Target, a DUF4154 domain-containing protein from Pseudomonadales: MLRALVYTLGVLLSSLGYAEDEAQLKAAFVYNFTKYVTWPLATEQANGQLRVCVSGKGAYTDELSQLAGREVRTFRIEVVNLSMGDALDGCQVVYVTGEDVRKILPKTQDKAILTISDDPDFVERGGIIGLITEGRRIRFDINLGRAKASQLQISSRLLQLARRVE

Starting binder, a nanobody of 120 residues: DVQLVESGGGLVQAGGSLGLSCAASGTIDFPLRYGWYRQAPGKQREMVATSTSSGRTYYADSAKGRFTISRDNAKNTVYLQMNSLKPEDTAVYYCNYYGFPLPGYDENYWGQGTQVTVSS

Residues are numbered sequentially along each chain, without an antibody numbering scheme. The target site is largely helical. It combines nonpolar and aromatic residues, including Leu25, Ala28, Phe29, Phe33, Tyr36, Leu158 and Leu161, with polar Asn32 and charged residues such as Asp21, Glu63, Arg137 and Arg157. All three of the nanobody's binding loops, CDR1, CDR2 and CDR3, reach it.

Structures and outcomes here are all computer predictions, with no laboratory measurement behind them. Each round mutates the working design, the best so far, and is compared with it.

## Round 1: positions 30 and 100

Together, Phe30→Ile in CDR1 and Phe100→Asp in CDR3 are predicted to impair binding. Phe30 originally rests against target Phe29, Asn32, Phe33, Tyr36, Leu158 and Leu161, and Phe100 against target Phe29, Arg139 and Leu161. The variant cannot be placed reliably. Removing both rings and bringing a charge to a greasy surface may be costly, but the two effects cannot be separated.

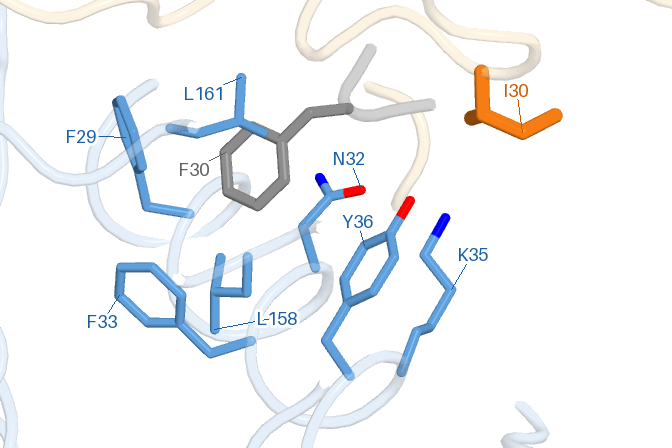
Phe30→Ile overlaid on the earlier complex near target Phe29, Phe33 and Tyr36, with the old side chain gray, the new one orange and target residues blue. Only one of the repeated predictions is pictured each time, with dashes for its possible hydrogen bonds; the description keeps to bonds found in a majority of the models.

## Round 2: position 32

With Leu32→Pro in CDR1, the nanobody is less likely to bind, by the model. Leucine covers target Ala28 and Phe29, whereas the variant has no dependable binding position. Proline has less reach and constrains the backbone, and either could spoil this fit.

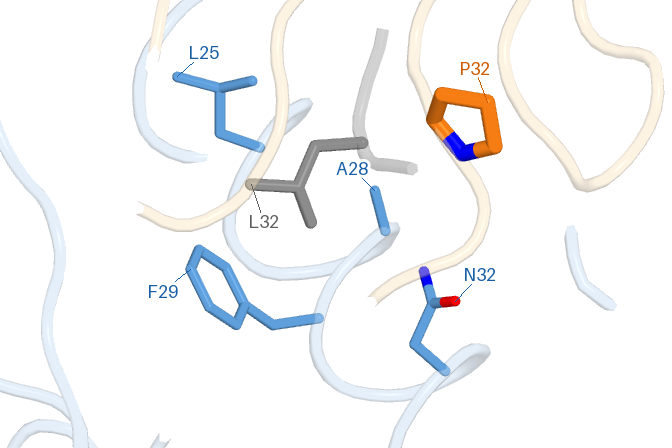
Leu32→Pro overlaid on the earlier complex beside target Ala28 and Phe29.

## Round 3: positions 31 and 54

Pro31→Gly in CDR1 with Ser54→Ile in CDR2 is expected to reduce affinity. The original residues hydrogen-bond through the backbone to target Asn32 and Arg70, respectively, and the new arrangement is uncertain. Glycine may loosen its loop, or isoleucine may crowd a space suited to serine.

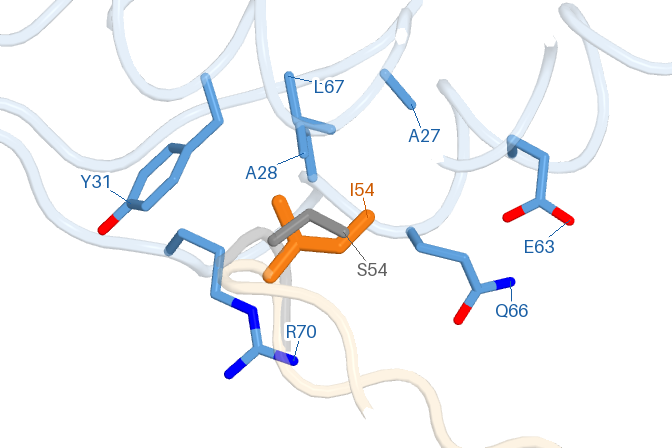
Ser54→Ile near target Ala27, Leu67 and Arg70.

## Round 4: position 30

Phe30→Tyr is predicted to make the nanobody bind more weakly, and no convincing complex emerges. Tyrosine only adds a hydroxyl to the ring. That polar group may be hard to accommodate among target Phe29, Phe33, Leu158 and Leu161.

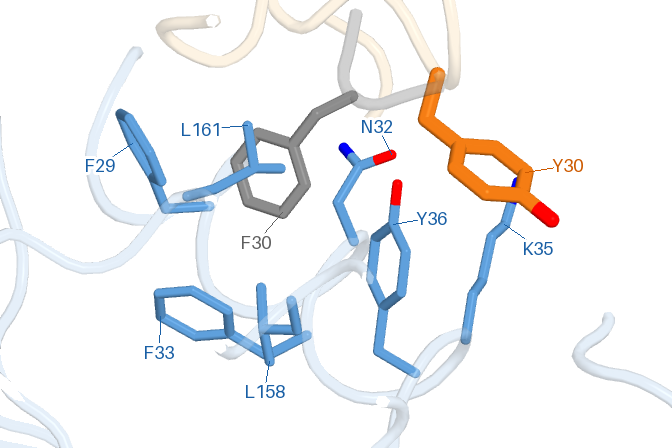
Phe30→Tyr among target Phe29, Phe33, Tyr36 and Leu161.

## Round 5: positions 33 and 54

Combining Arg33→Tyr in CDR1 with Ser54→Arg is expected to hurt. Tyrosine cannot reproduce Arg33's salt bridge to target Asp21. Position 54 meanwhile gains a long, positive side chain near the similarly charged target Arg70. Either could be responsible, and the variant's placement is too uncertain to tell.

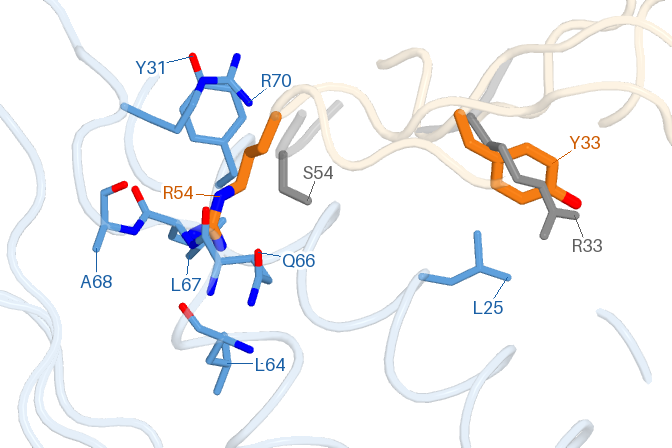
Ser54→Arg and Arg33→Tyr overlaid on the earlier complex near target Leu25, Leu67 and Arg70.

## Round 6: position 53

Ser53→His in CDR2 is predicted to impair binding. Serine hydrogen-bonds to target Asn32 and, through the backbone, to target Arg70. With histidine the model settles on no clear arrangement, perhaps because a ring is too bulky for this close polar contact.

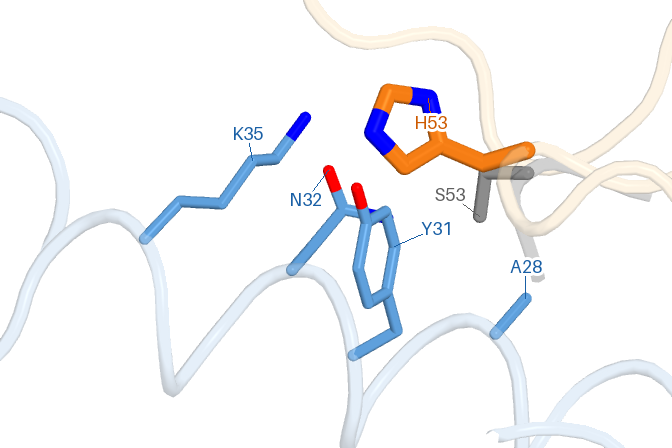
Ser53→His overlaid on the earlier complex beside target Tyr31 and Asn32.

## Round 7: position 98

Affinity is expected to fall with Tyr98→Ile in CDR3. Tyrosine lies against target Leu25, while the variant's position is unresolved. Isoleucine is also hydrophobic, so the ring's reach or flat shape probably matters.

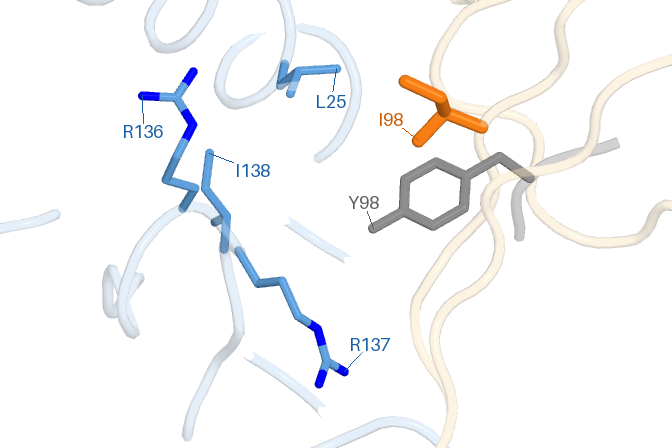
Tyr98→Ile near target Leu25 and Arg137.

## Round 8: position 32

Leu32→Asp leaves the nanobody less likely to bind, by the model, and without a trustworthy fit. A carboxylate is a poor partner for target Ala28 and Phe29. Taken with the proline result, this suggests that leucine's extended nonpolar side chain suits the spot.

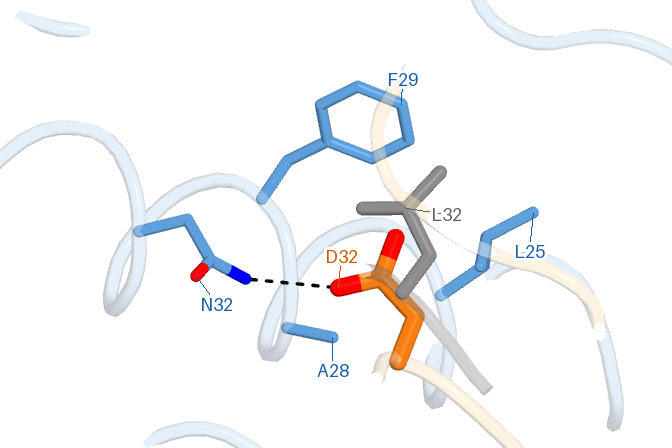
Leu32→Asp beside target Ala28 and Phe29.

## Round 9: position 30

Phe30→Arg is predicted to leave binding about the same. Yet the nanobody shifts, and arginine keeps none of the ring's contacts. Binder Asp29 loses its links to target Tyr36 and Arg157, and Pro31 its bond to target Asn32. Binder Arg33 now lies against target Arg136 and hydrogen-bonds to its backbone, despite their like charges.

The tie therefore seems to reflect a different way of binding, and does not show that arginine fits the original site. The starting sequence remains the working design.

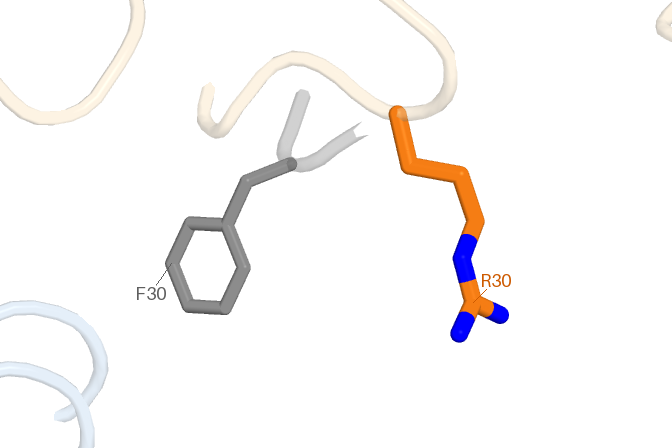
Phe30→Arg, with the old binder overlaid on the new arrangement and no target residue close enough to draw.

## Round 10: position 105

Tyr105→Gln in CDR3 is predicted to improve binding. Neither residue touches the target consistently, so the contacts do not explain the result. The mutation is carried forward into the working design.

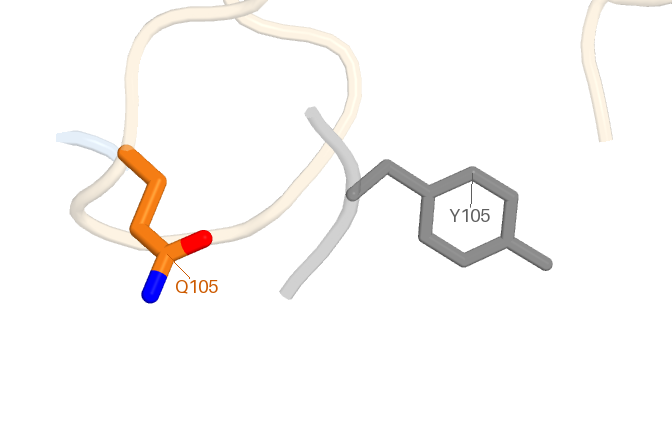
Tyr105→Gln, with the old binder overlaid on the new arrangement and no target residue within drawing range.

## Round 11: position 99

Gly99→Ile in CDR3 is expected to enhance affinity. Position 99 makes no lasting target contact before or after, but binder Leu102 now settles against target Gln160 and Leu161. Binder Asp29 also gains a hydrogen bond to target Tyr36, while Phe30 loses contact with that residue.

Replacing flexible glycine with a branched residue may steady the loop and position Leu102. Ile99 joins the working design.

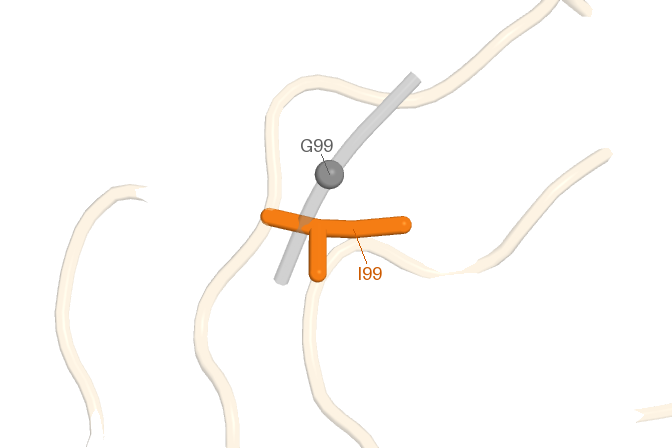
Gly99→Ile, with no target residue near enough to show.

## Round 12: positions 31 and 58

With Pro31→Val and the CDR2 mutation Tyr58→Asn, the nanobody is predicted to bind more tightly. Valine preserves the backbone hydrogen bond to target Asn32. Tyr58 initially bonded to target Gln24 and Glu63, but has no stable contact by this stage, and neither does asparagine.

Elsewhere, binder Phe30 regains target Tyr36 as Asp29 loses its hydrogen bond there, and Ser53 touches target Tyr31 and recovers its bond to target Asn32. The loops may sit better, though neither mutation can be credited alone. Both are kept.

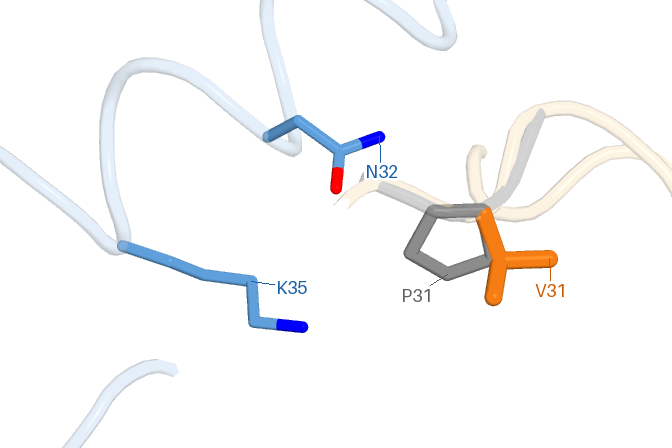
Pro31→Val beside target Asn32 and Lys35.

## Round 13: position 52

Thr52→Asn in CDR2 is expected to reduce affinity. Threonine only grazes target Gln24 and Ala28. Asparagine makes fuller contact with that glutamine, and binder Leu32 reaches target Leu25, but Ser53 loses its hydrogen bond to target Asn32. The added packing apparently fails to make up for that bond.

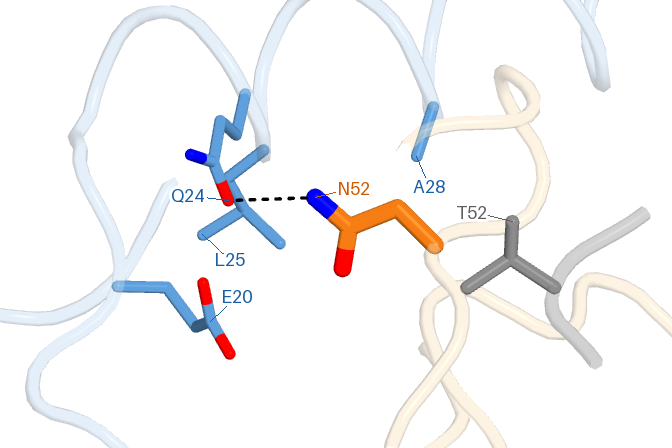
Thr52→Asn near target Gln24, Leu25 and Ala28.

## Round 14: positions 30 and 100

Phe30→Tyr with Phe100→Trp is predicted to impair binding severely. The nanobody shifts, and tryptophan takes over the surface Phe30 occupied, which by now includes target Phe140, and hydrogen-bonds to target Tyr36. Tyr30 is left touching target Asn32 and bonding to target Lys35.

Binder Tyr98 gains contacts, but Val31 loses its bond to target Asn32, and Ser53 and Ser54 leave target Tyr31 and Leu67. Filling the hydrophobic site from another loop seems to pull the rest out of alignment, though the blame cannot be divided between the mutations.

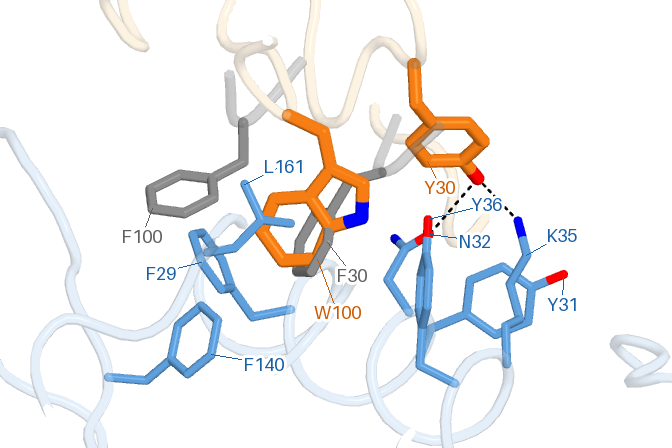
Phe100→Trp and Phe30→Tyr near target Phe29, Lys35, Tyr36 and Phe140.

## Round 15: position 100

Phe100→Tyr is expected to make little difference to affinity. The ring still meets target Phe29, Arg139, Phe140 and Leu161, and tyrosine adds a hydrogen bond to the backbone of that leucine. Binder Phe30 loses contact with target Tyr36, possibly offsetting the gain. The working design keeps Phe100.

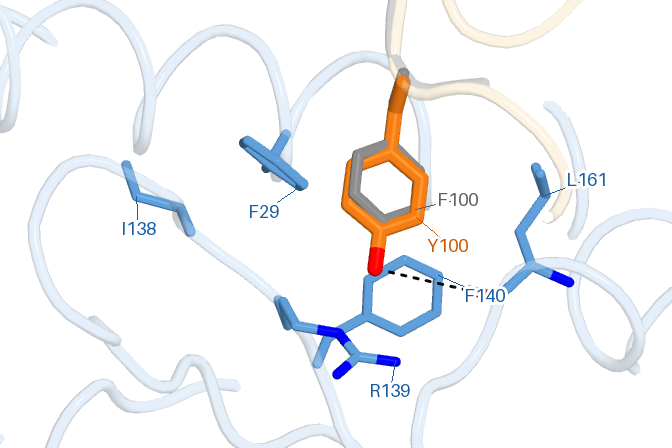
Phe100→Tyr among target Phe29, Arg139, Phe140 and Leu161.

## Round 16: position 30

After Phe30→Ser, the nanobody is far less likely to bind, by the model. Serine hydrogen-bonds to target Asn32 but cannot replace the ring's broad nonpolar contact. The binder moves: Asp29 switches its salt bridge from target Arg157 to Lys35, Val31 loses its bond to target Asn32, and Arg33 approaches target Arg136. As with arginine, removing the ring appears to release the original arrangement.

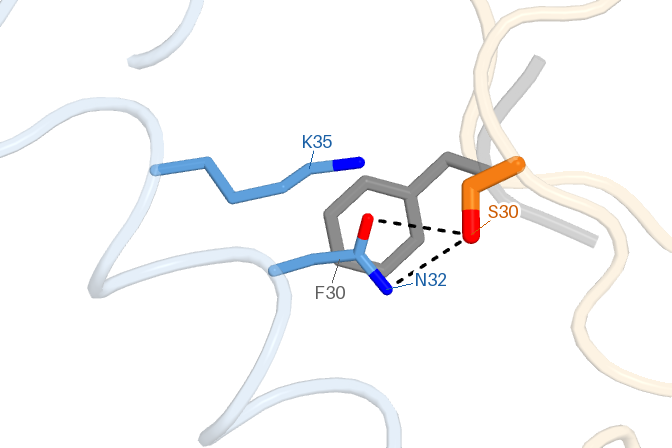
Phe30→Ser near target Asn32 and Lys35, with the old binder overlaid on the new arrangement.

## Round 17: position 33

Arg33→Leu is predicted to weaken binding sharply. The salt bridge to target Asp21 disappears, leucine finds no regular partner, and binder Tyr98 loses contact with target Leu25. Arginine probably both supplies a complementary charge and supports the packing nearby.

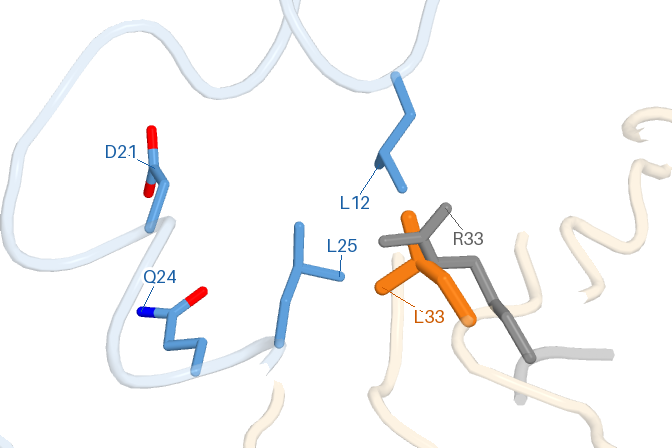
Arg33→Leu near target Asp21, Gln24 and Leu25.

## What the predictions favor

The best design comes from round 12 and carries Pro31→Val, Tyr58→Asn, Gly99→Ile and Tyr105→Gln. It is predicted to bind far better than the start, with a confidently modelled interface.

Final sequence: DVQLVESGGGLVQAGGSLGLSCAASGTIDFVLRYGWYRQAPGKQREMVATSTSSGRTNYADSAKGRFTISRDNAKNTVYLQMNSLKPEDTAVYYCNYYIFPLPGQDENYWGQGTQVTVSS

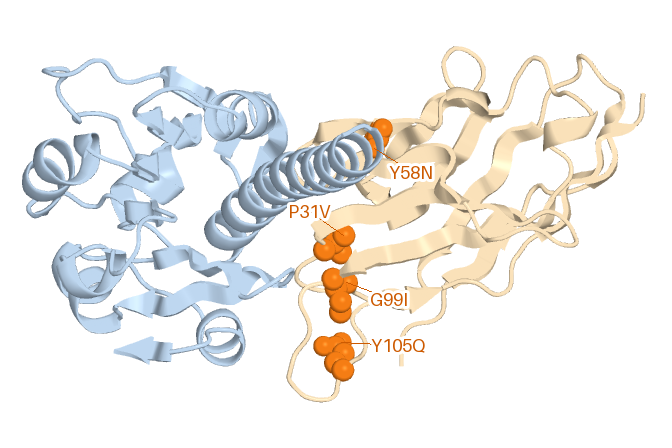
The final complex, with the target pale blue, the binder pale orange and side chains that differ from the start shown as orange spheres.

The predictions favor a hydrophobic center. Binder Phe30 covers the surface around target Phe29, Phe33, Phe140, Leu158 and Leu161, flanked by Leu32, Tyr98, Leu102 and an aromatic ring at position 100, where phenylalanine and tyrosine fare alike. Around this center, they favor Arg33 opposite target Asp21, a small Ser53 and the backbone of position 31 bonding to target Asn32. Binder Asp29, Arg56 and Glu107 pair with target Arg157, Glu63 and Arg137, although these salt bridges are not tested by mutation.

They argue against tyrosine or serine at binder position 30, proline or aspartate at 32, loss of the positive charge at 33, asparagine at 52, histidine at 53 and isoleucine at 98. Bulky residues at 54 are also suspect, though tried only in combination. The predicted gains come from keeping the main contacting side chains and changing positions with little or only backbone contact, which may help the loops present those side chains to the target.